Design review: a minibinder against a Streptacidiphilus PRC-barrel protein

The target was a PRC-barrel domain-containing protein from Streptacidiphilus, possibly a single domain of it. Its site comprised an exposed strand near the N-terminus, neighboring loops and strands, and the C-terminal tail. Every structure and binding outcome described here was computed, not measured.

Target: MSGTPSPPARWLFHYELEEFPGLGSLTTYTVQAEDGRLGTILRTVDAPGTGLLMVNTGPWIFGRLLAVPAGLITEVDRDAGTVRVAATKRHLRRAPDYRADTPEAFADYRTKTADYFGPLGVTQRLTP

Starting binder: SERIENAWVNVLVADGEAYIDANYIVEDGELRRLRFVVPASEYSDEALKELAKRLLREVVERLR

Here is the predicted structure of the unmutated complex.
């Protein structure tokens, strides 16, 4: 007898308090991965279900725009204009490609990305 | 109280659990995260979104 497969992981919700600057204030900051510079934040996406940093990782002609979940941020240095994230460059490059051409493509992207990153580390667990 | 500069919440549903991460950045740039984990089966999606908003607000208010 086979069991019912678990539902796929999904990013359900992202919400920013209005009295503070949104994540868009980090546009132009450089992203530092665990193993060095990843790239520069070109924009942020506040789409339903996820907060994403859209990072340009290389030379414009062959550069790849990587979507980095905001939940990976560990530190912001506003004087240096840098954002640190809790992942290696390889881990981020192997993530599903960002797709937002249609709502269906974005929904598929959200599911695959949620499966890929999952609950990134459980360092502190609190019950409401 | 701590001075904070950004505050947001994310909800990830995975493996029957809802991970509600309340994130905030303190003035010196350090990100702090409080993670709340609840059974996903006990909440509708709308209830999770409302819970996440409330938890984020409560975290921020306790820092003031």
């Amino acid at each position: 007898m086979s069991g019912t497969p678990s539902p796929p992981a999904r990013w359900l919700f992202h919400y920013e308090l209005e009295e503070f600057p949104g994540l868009g204030s980090l546009t132009t900051y450089t992203v530092q991965a665990e193993d060095g510079r990843l790239g520069t934040i070109l924009r942020t996406v506040d789409a339903p279900g996820t907060g994403l940093l859209m990072v340009n990782t290389g030379p414009w002609i062959f550069g790849r725009l990587l979507a980095v979940p905001a939940g990976l941020i560990t530190e912001v240095d506003r004087d240096a204009g840098t954002v640190r994230v809790a992942a290696t460059k390889r881990h981020l490059r192997r993530a599903p490609d960002y797709r937002a051409d249609t709502p269906e493509a974005f929904a598929d992207y959200r599911t695959k990305t949620a499966d890929y990153f999952g609950p990134l580390g459980v360092t502190q667990r609190l019950t409401p | 109280s701590e001075r904070i500069e950004n505050a947001w919440v994310n909800v990830l549903v995975a493996d029957g659990e809802a991970y509600i991460d309340a994130n905030y950045i303190v003035e010196d740039g350090e990100l702090r995260r409080l993670r709340f984990v609840v059974p996903a089966s006990e909440y509708s999606d709308e209830a999770l979104k409302e819970l996440a908003k409330r938890l984020l607000r409560e975290v921020v208010e306790r820092l003031r």

The 64-residue binder had three strands and a helix, with its first strand paired along target Arg10 to Leu17. All mutations were in the binder. Each mutant was built on and compared with the template, the best design up to that point.

Mutant 1, A7D. Ala7, in the first strand, paired with target Leu17 and lay against Leu17 and Phe20. The mutation was predicted to destabilize the complex severely. No reliable pose emerged, probably because a carboxylate is costly to bury between hydrophobic side chains.

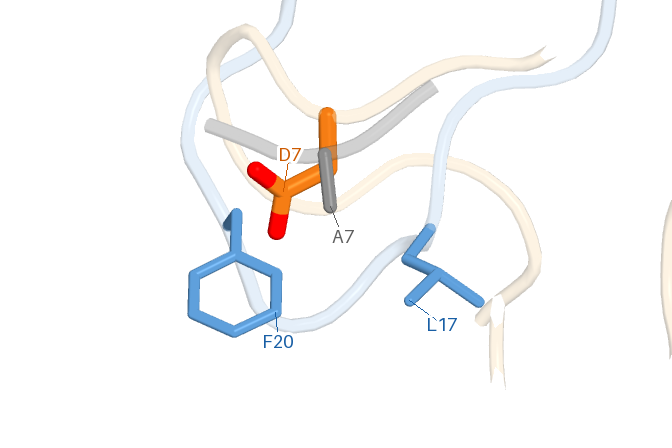
A7D overlaid on the template's pose near target Leu17 and Phe20, with the old side chain gray, the new one orange and target residues blue. Only one of the repeated predictions is pictured each time, with dashes for its possible hydrogen bonds; only those that persist from model to model count as bonds in the text.

Mutant 2, V11M+L31I+K49L. Val11 paired with target Leu12 and Phe13, which Lys49 touched from the helix, while Leu31 in the third strand met target Ile73 and Thr74. Predicted binding was far weaker. The binder could not be placed with confidence, and no single mutation could be blamed.

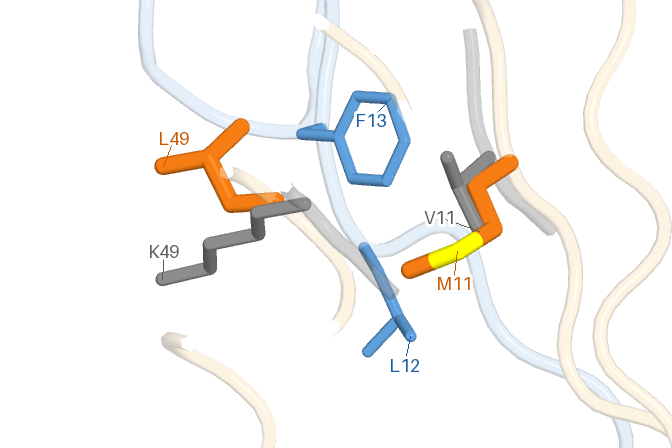
V11M and K49L beside target Leu12 and Phe13.

Mutant 3, E5V+N6Y+N10D. Along the first strand, Glu5 formed a salt bridge with target Arg78, Asn6 hydrogen-bonded to Arg78 and the Pro21 backbone, and Asn10 bonded to His14. This mutant was predicted to bind more tightly and became the template. Val5 still touched Arg78, and Asp10 kept the His14 bond. Tyr6 covered target Pro21, Gly22, Leu23 and Leu26 and hydrogen-bonded to Ser25. That broader contact may have helped, though the mutations were not separated.

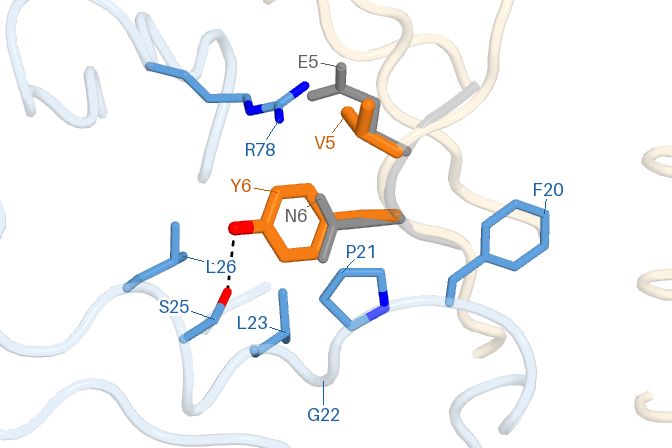
N6Y and E5V near target Pro21, Leu23, Ser25, Leu26 and Arg78.

Mutant 4, L56I. Leu56, on the helix, rested against target Tyr15 and Leu17. Isoleucine was predicted to stabilize the complex and was carried forward. It touched only Leu17, and binder Arg57 lost its own contact with that residue, so the contacts did not explain the gain.

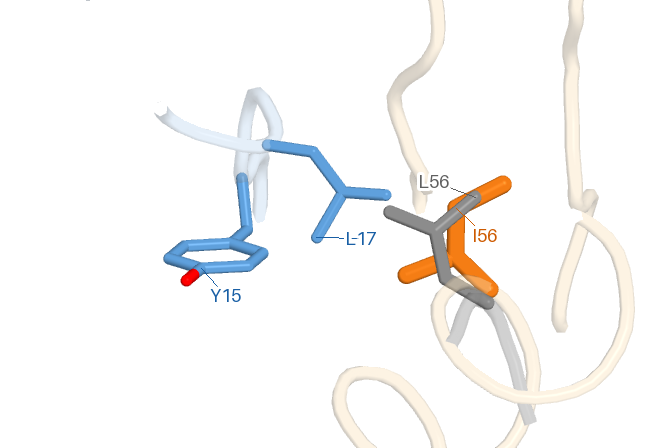
L56I beside target Tyr15 and Leu17.

Mutant 5, Y6W+L34Y+L48F. Tyr6 covered the patch from target Pro21 to Leu26, Leu34 in the third strand grazed Leu126, and Leu48 on the helix touched Leu12. Together the mutations were predicted to destabilize the complex greatly. No credible pose remained. All three added bulk, so crowding somewhere was plausible.

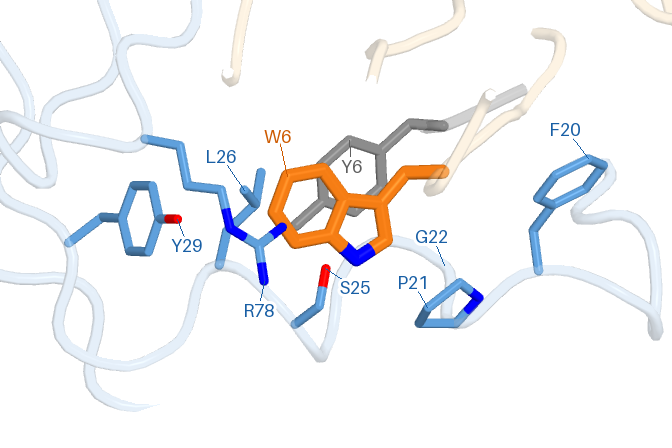
Y6W near target Phe20, Pro21, Ser25, Leu26 and Tyr29.

Mutant 6, D10L. Asp10 hydrogen-bonded to target His14. The mutant was predicted to bind much more weakly. Leu10 touched the histidine but could not bond to it, while binder Tyr6 lost contact with target Gly22 and Leu23, and binder Trp8 with Leu23. The polar contact apparently helped seat the strand.

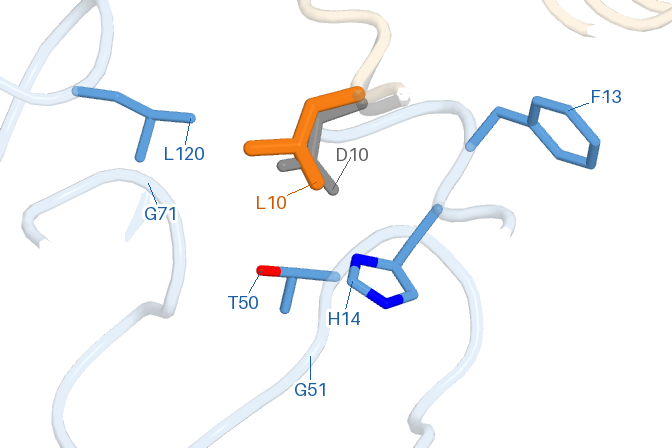
D10L among target Phe13, His14, Thr50 and Gly51.

Mutant 7, V5E+Y6N+I56L. Val5 touched target Arg78, Tyr6 covered Pro21 to Leu26, and Ile56 met Leu17. Restoring the starting residues was predicted to weaken binding greatly. The Arg78 salt bridge and Tyr15 contact returned, but Asn6 lacked the tyrosine's packing and its Ser25 bond. Since Asp10 remained, it evidently could not sustain the earlier gains alone.

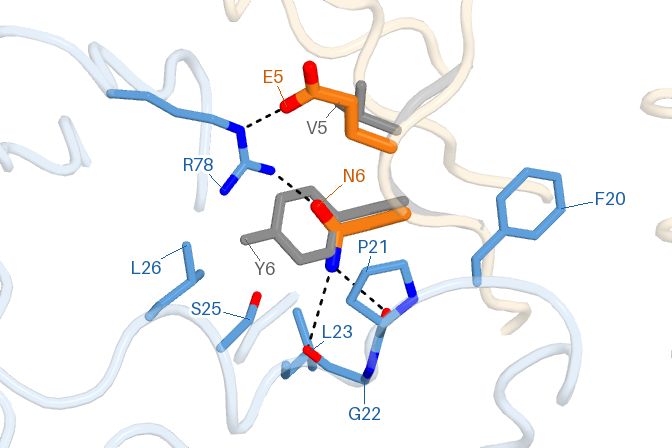
Y6N and V5E near target Pro21, Gly22, Ser25 and Arg78.

Mutant 8, V9M+V11I+D21Y. Val9 paired with target Tyr15, and Val11 with Leu12 and Phe13, whereas Asp21 in the second strand had no consistent target contact. The complex was predicted to be far less stable, with no dependable pose. As in mutant 2, Val11 had been enlarged, hinting at limited room without isolating the cause.

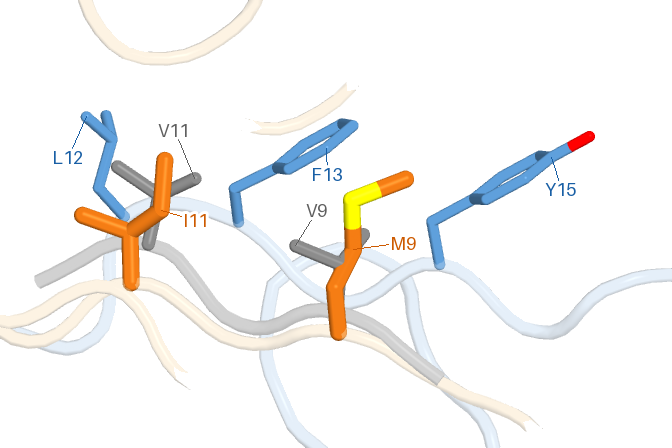
V11I and V9M beside target Leu12, Phe13 and Tyr15.

Mutant 9, L31A. Leu31 lay against target Ile73 and Thr74 and shared backbone hydrogen bonding with Thr74. Tighter binding was predicted, and this mutant became the template. Ala31 preserved the same contacts. The smaller side chain may have let the backbones pair more comfortably, though the contacts showed no such difference.

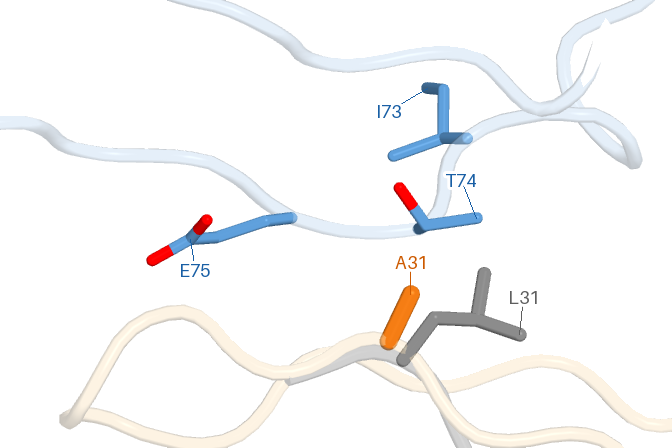
L31A beside target Ile73, Thr74 and Glu75.

Mutant 10, L34I. Leu34 now touched Leu126 in the target's tail. Predicted binding was essentially unchanged, and leucine stayed. Ile34 made no lasting target contact, suggesting that this side-chain contact contributed little.

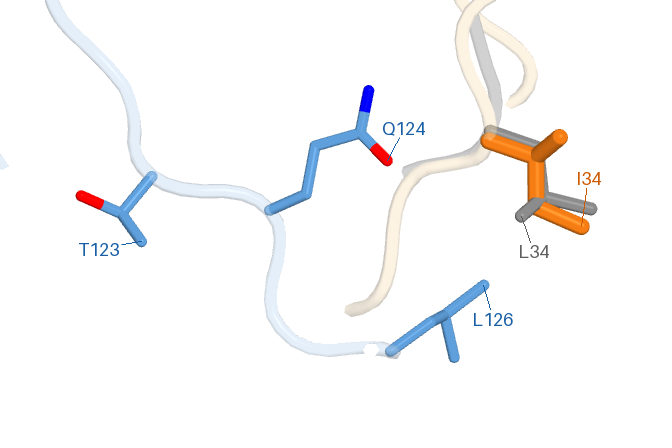
L34I near target Thr123, Gln124 and Leu126.

Mutant 11, E30R. Glu30, in the third strand, only brushed target Thr74. Reversing its charge left predicted stability about the same, and the mutation was not kept. Arg30 skimmed Thr74 and Glu75 without forming a salt bridge, as might be expected at the rim of the interface.

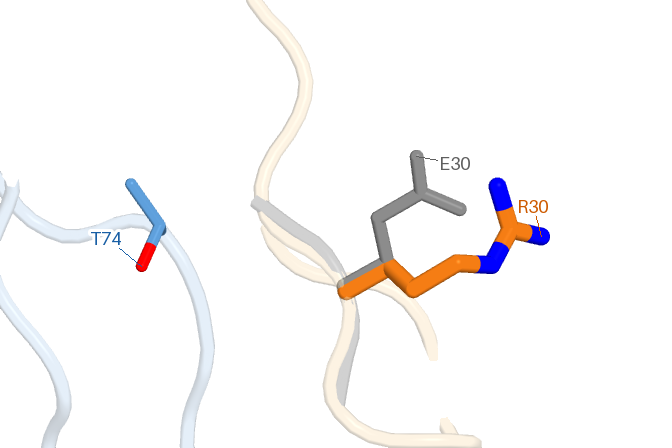
E30R beside target Thr74.

Mutant 12, R35D. Arg35 lay on target Pro119, hydrogen-bonded to the Leu120 backbone and paired with Gln124 and Leu126. The mutant was predicted to bind more weakly. Asp35 touched Gly121 and Val122 and kept only the Gln124 pairing. New contacts elsewhere, including a salt bridge from binder Glu17 to target Arg125, did not compensate. Arginine's reach and ability to donate hydrogen bonds probably helped hold the tail.

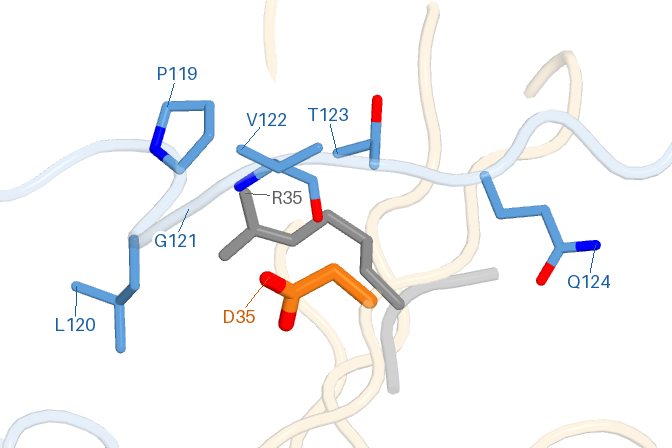
R35D beside the target segment from Pro119 to Gln124.

Mutant 13, K53P. Lys53, within the helix, lay across target Phe13 and Tyr15. Proline was predicted to destabilize the complex drastically, leaving the pose unresolved. Lacking a backbone NH, it probably disrupted the helix as well as removing the long side chain that reached both rings.

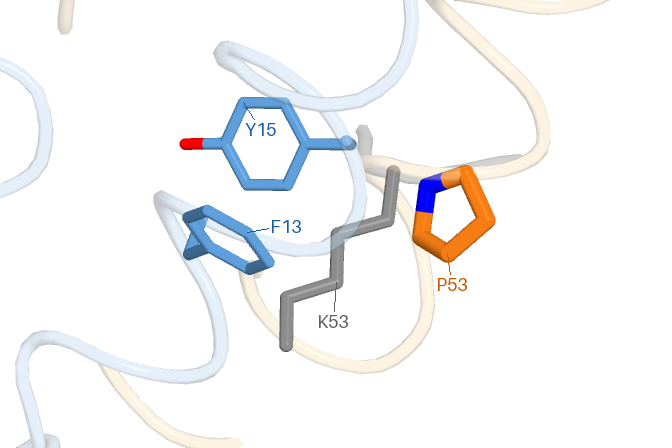
K53P beside target Phe13 and Tyr15.

Mutant 14, L48Q. Leu48 rested on target Leu12. Far weaker binding was predicted, and no trustworthy pose was found. A polar amide likely suited this hydrophobic contact poorly. Phenylalanine here had also been part of destabilizing mutant 5, so shape may have mattered too.

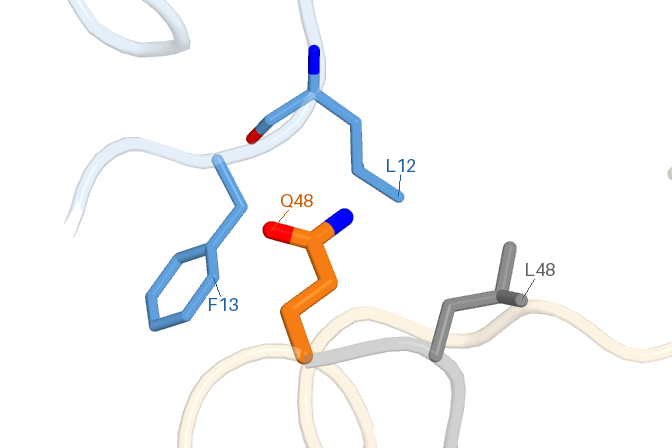
L48Q overlaid on the template's pose near target Leu12 and Phe13.

Mutant 15, L12Y+A14Y+K49E. In the first strand, binder Leu12 touched target Trp11, Ala114, Gly118 and Pro119, and Ala14 touched Ala9. Lys49 met target Leu12 and Phe13. Predicted binding stayed about level, so the template stood. Tyr12 touched Trp11 and Pro119 and bonded to the Leu120 backbone, while Tyr14 reached Asp115, Gly118 and Pro119. Glu49 retained only Phe13, binder Val13 lost target Leu12, and binder Arg35 lost Pro119. Gains and losses may have cancelled.

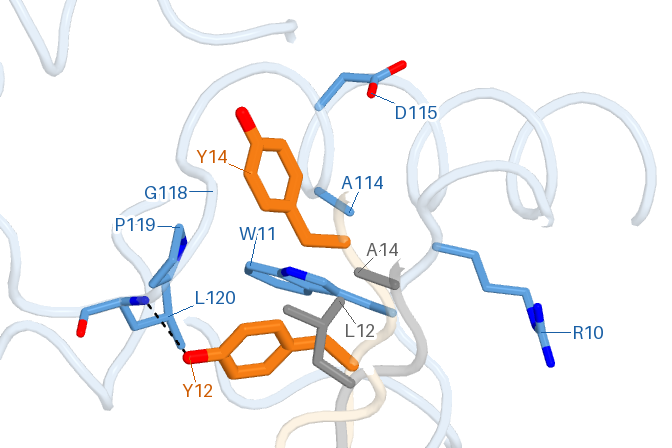
L12Y and A14Y near target Trp11, Asp115, Gly118, Pro119 and Leu120.

Mutant 16, V38L. Val38, in the third strand, touched the target's terminal Pro128. The mutation had no appreciable predicted effect and was dropped. Leu38 made no persistent contact, which suggested that the valine's contact was dispensable.

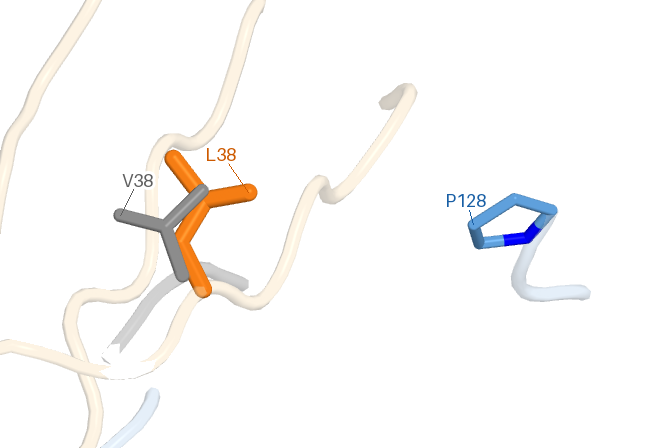
V38L beside target Pro128.

Mutant 17, Y6Q+A14S+V60I. Tyr6 covered target Pro21 to Leu26, Ala14 touched Ala9, and Val60 on the helix met Leu17 and Phe20. This mutant was predicted to bind about as tightly as the template, which was retained. Ile60 kept the valine's partners, and Ser14 grazed Ala9. Gln6 hydrogen-bonded to Ser25, Arg78 and the Pro21 and Gly22 backbones. A ring thus seemed optional, and reaching Ser25, as tyrosine and glutamine did but asparagine did not, may have mattered more.

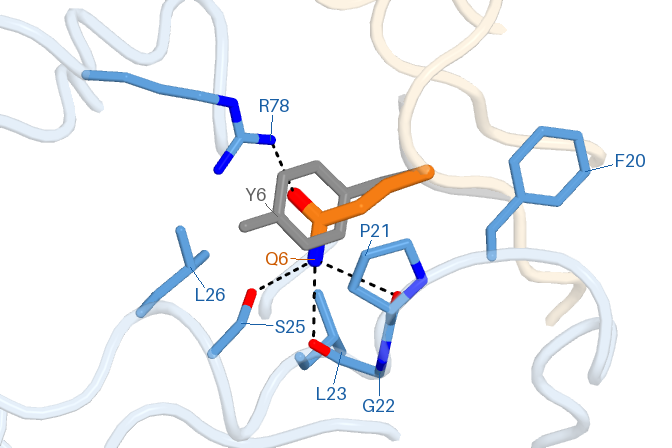
Y6Q near target Pro21, Gly22, Ser25 and Arg78.

Mutant 18, A7T+V13Y+A52Y. Ala7 sat against target Leu17 and Phe20, Val13 paired with Arg10 and touched Leu12, and Ala52 on the helix faced Phe13. The combination was predicted to destabilize the complex profoundly. No convincing pose survived. Each mutation enlarged a small interface residue, so crowding was likely, though its location was unknown.

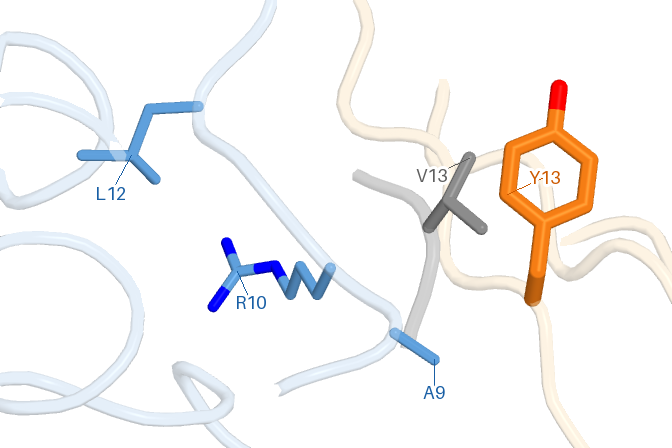
V13Y near target Ala9, Arg10 and Leu12.

The best design overall was mutant 9, carrying E5V+N6Y+N10D+L31A+L56I. It was predicted to bind far more tightly than the starting binder, with a confidently modelled interface.

Final binder: SERIVYAWVDVLVADGEAYIDANYIVEDGEARRLRFVVPASEYSDEALKELAKRLIREVVERLR

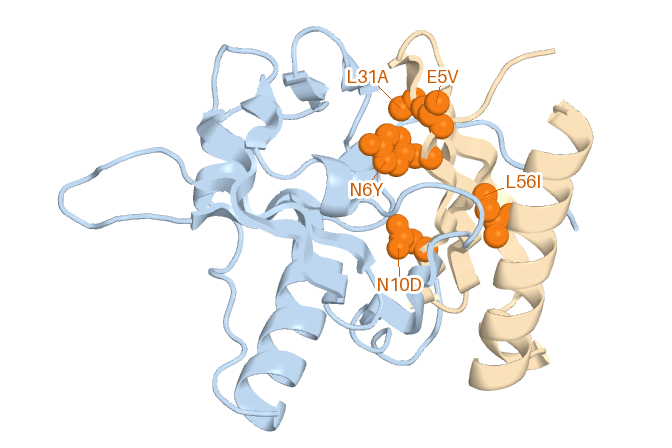
The final complex, with the target pale blue, the binder pale orange and side chains differing from the start as orange spheres.

For this target, the predictions favored a strand paired along Arg10 to Leu17, with compact nonpolar side chains at binder Ala7, Val9, Val11 and Val13. The helix covered target Leu12, Phe13, Tyr15 and Leu17, with Leu48, Ala52, Lys53 and Ile56 the preferred residues among those tried. Binder position 10 favored a hydrogen-bond partner for target His14, and position 6 a side chain able to reach target Ser25. On the third strand, alanine suited position 31 against target Ile73 and Thr74, and Arg35 suited the target's tail. Binder positions 30, 34 and 38 tolerated the substitutions tested.

The predictions disfavored aspartate at binder positions 7 and 35, leucine at 10, glutamine at 48 and proline within the helix. Added bulk between the first strand, the helix and the target also looked unfavorable, although that evidence came only from combined mutations.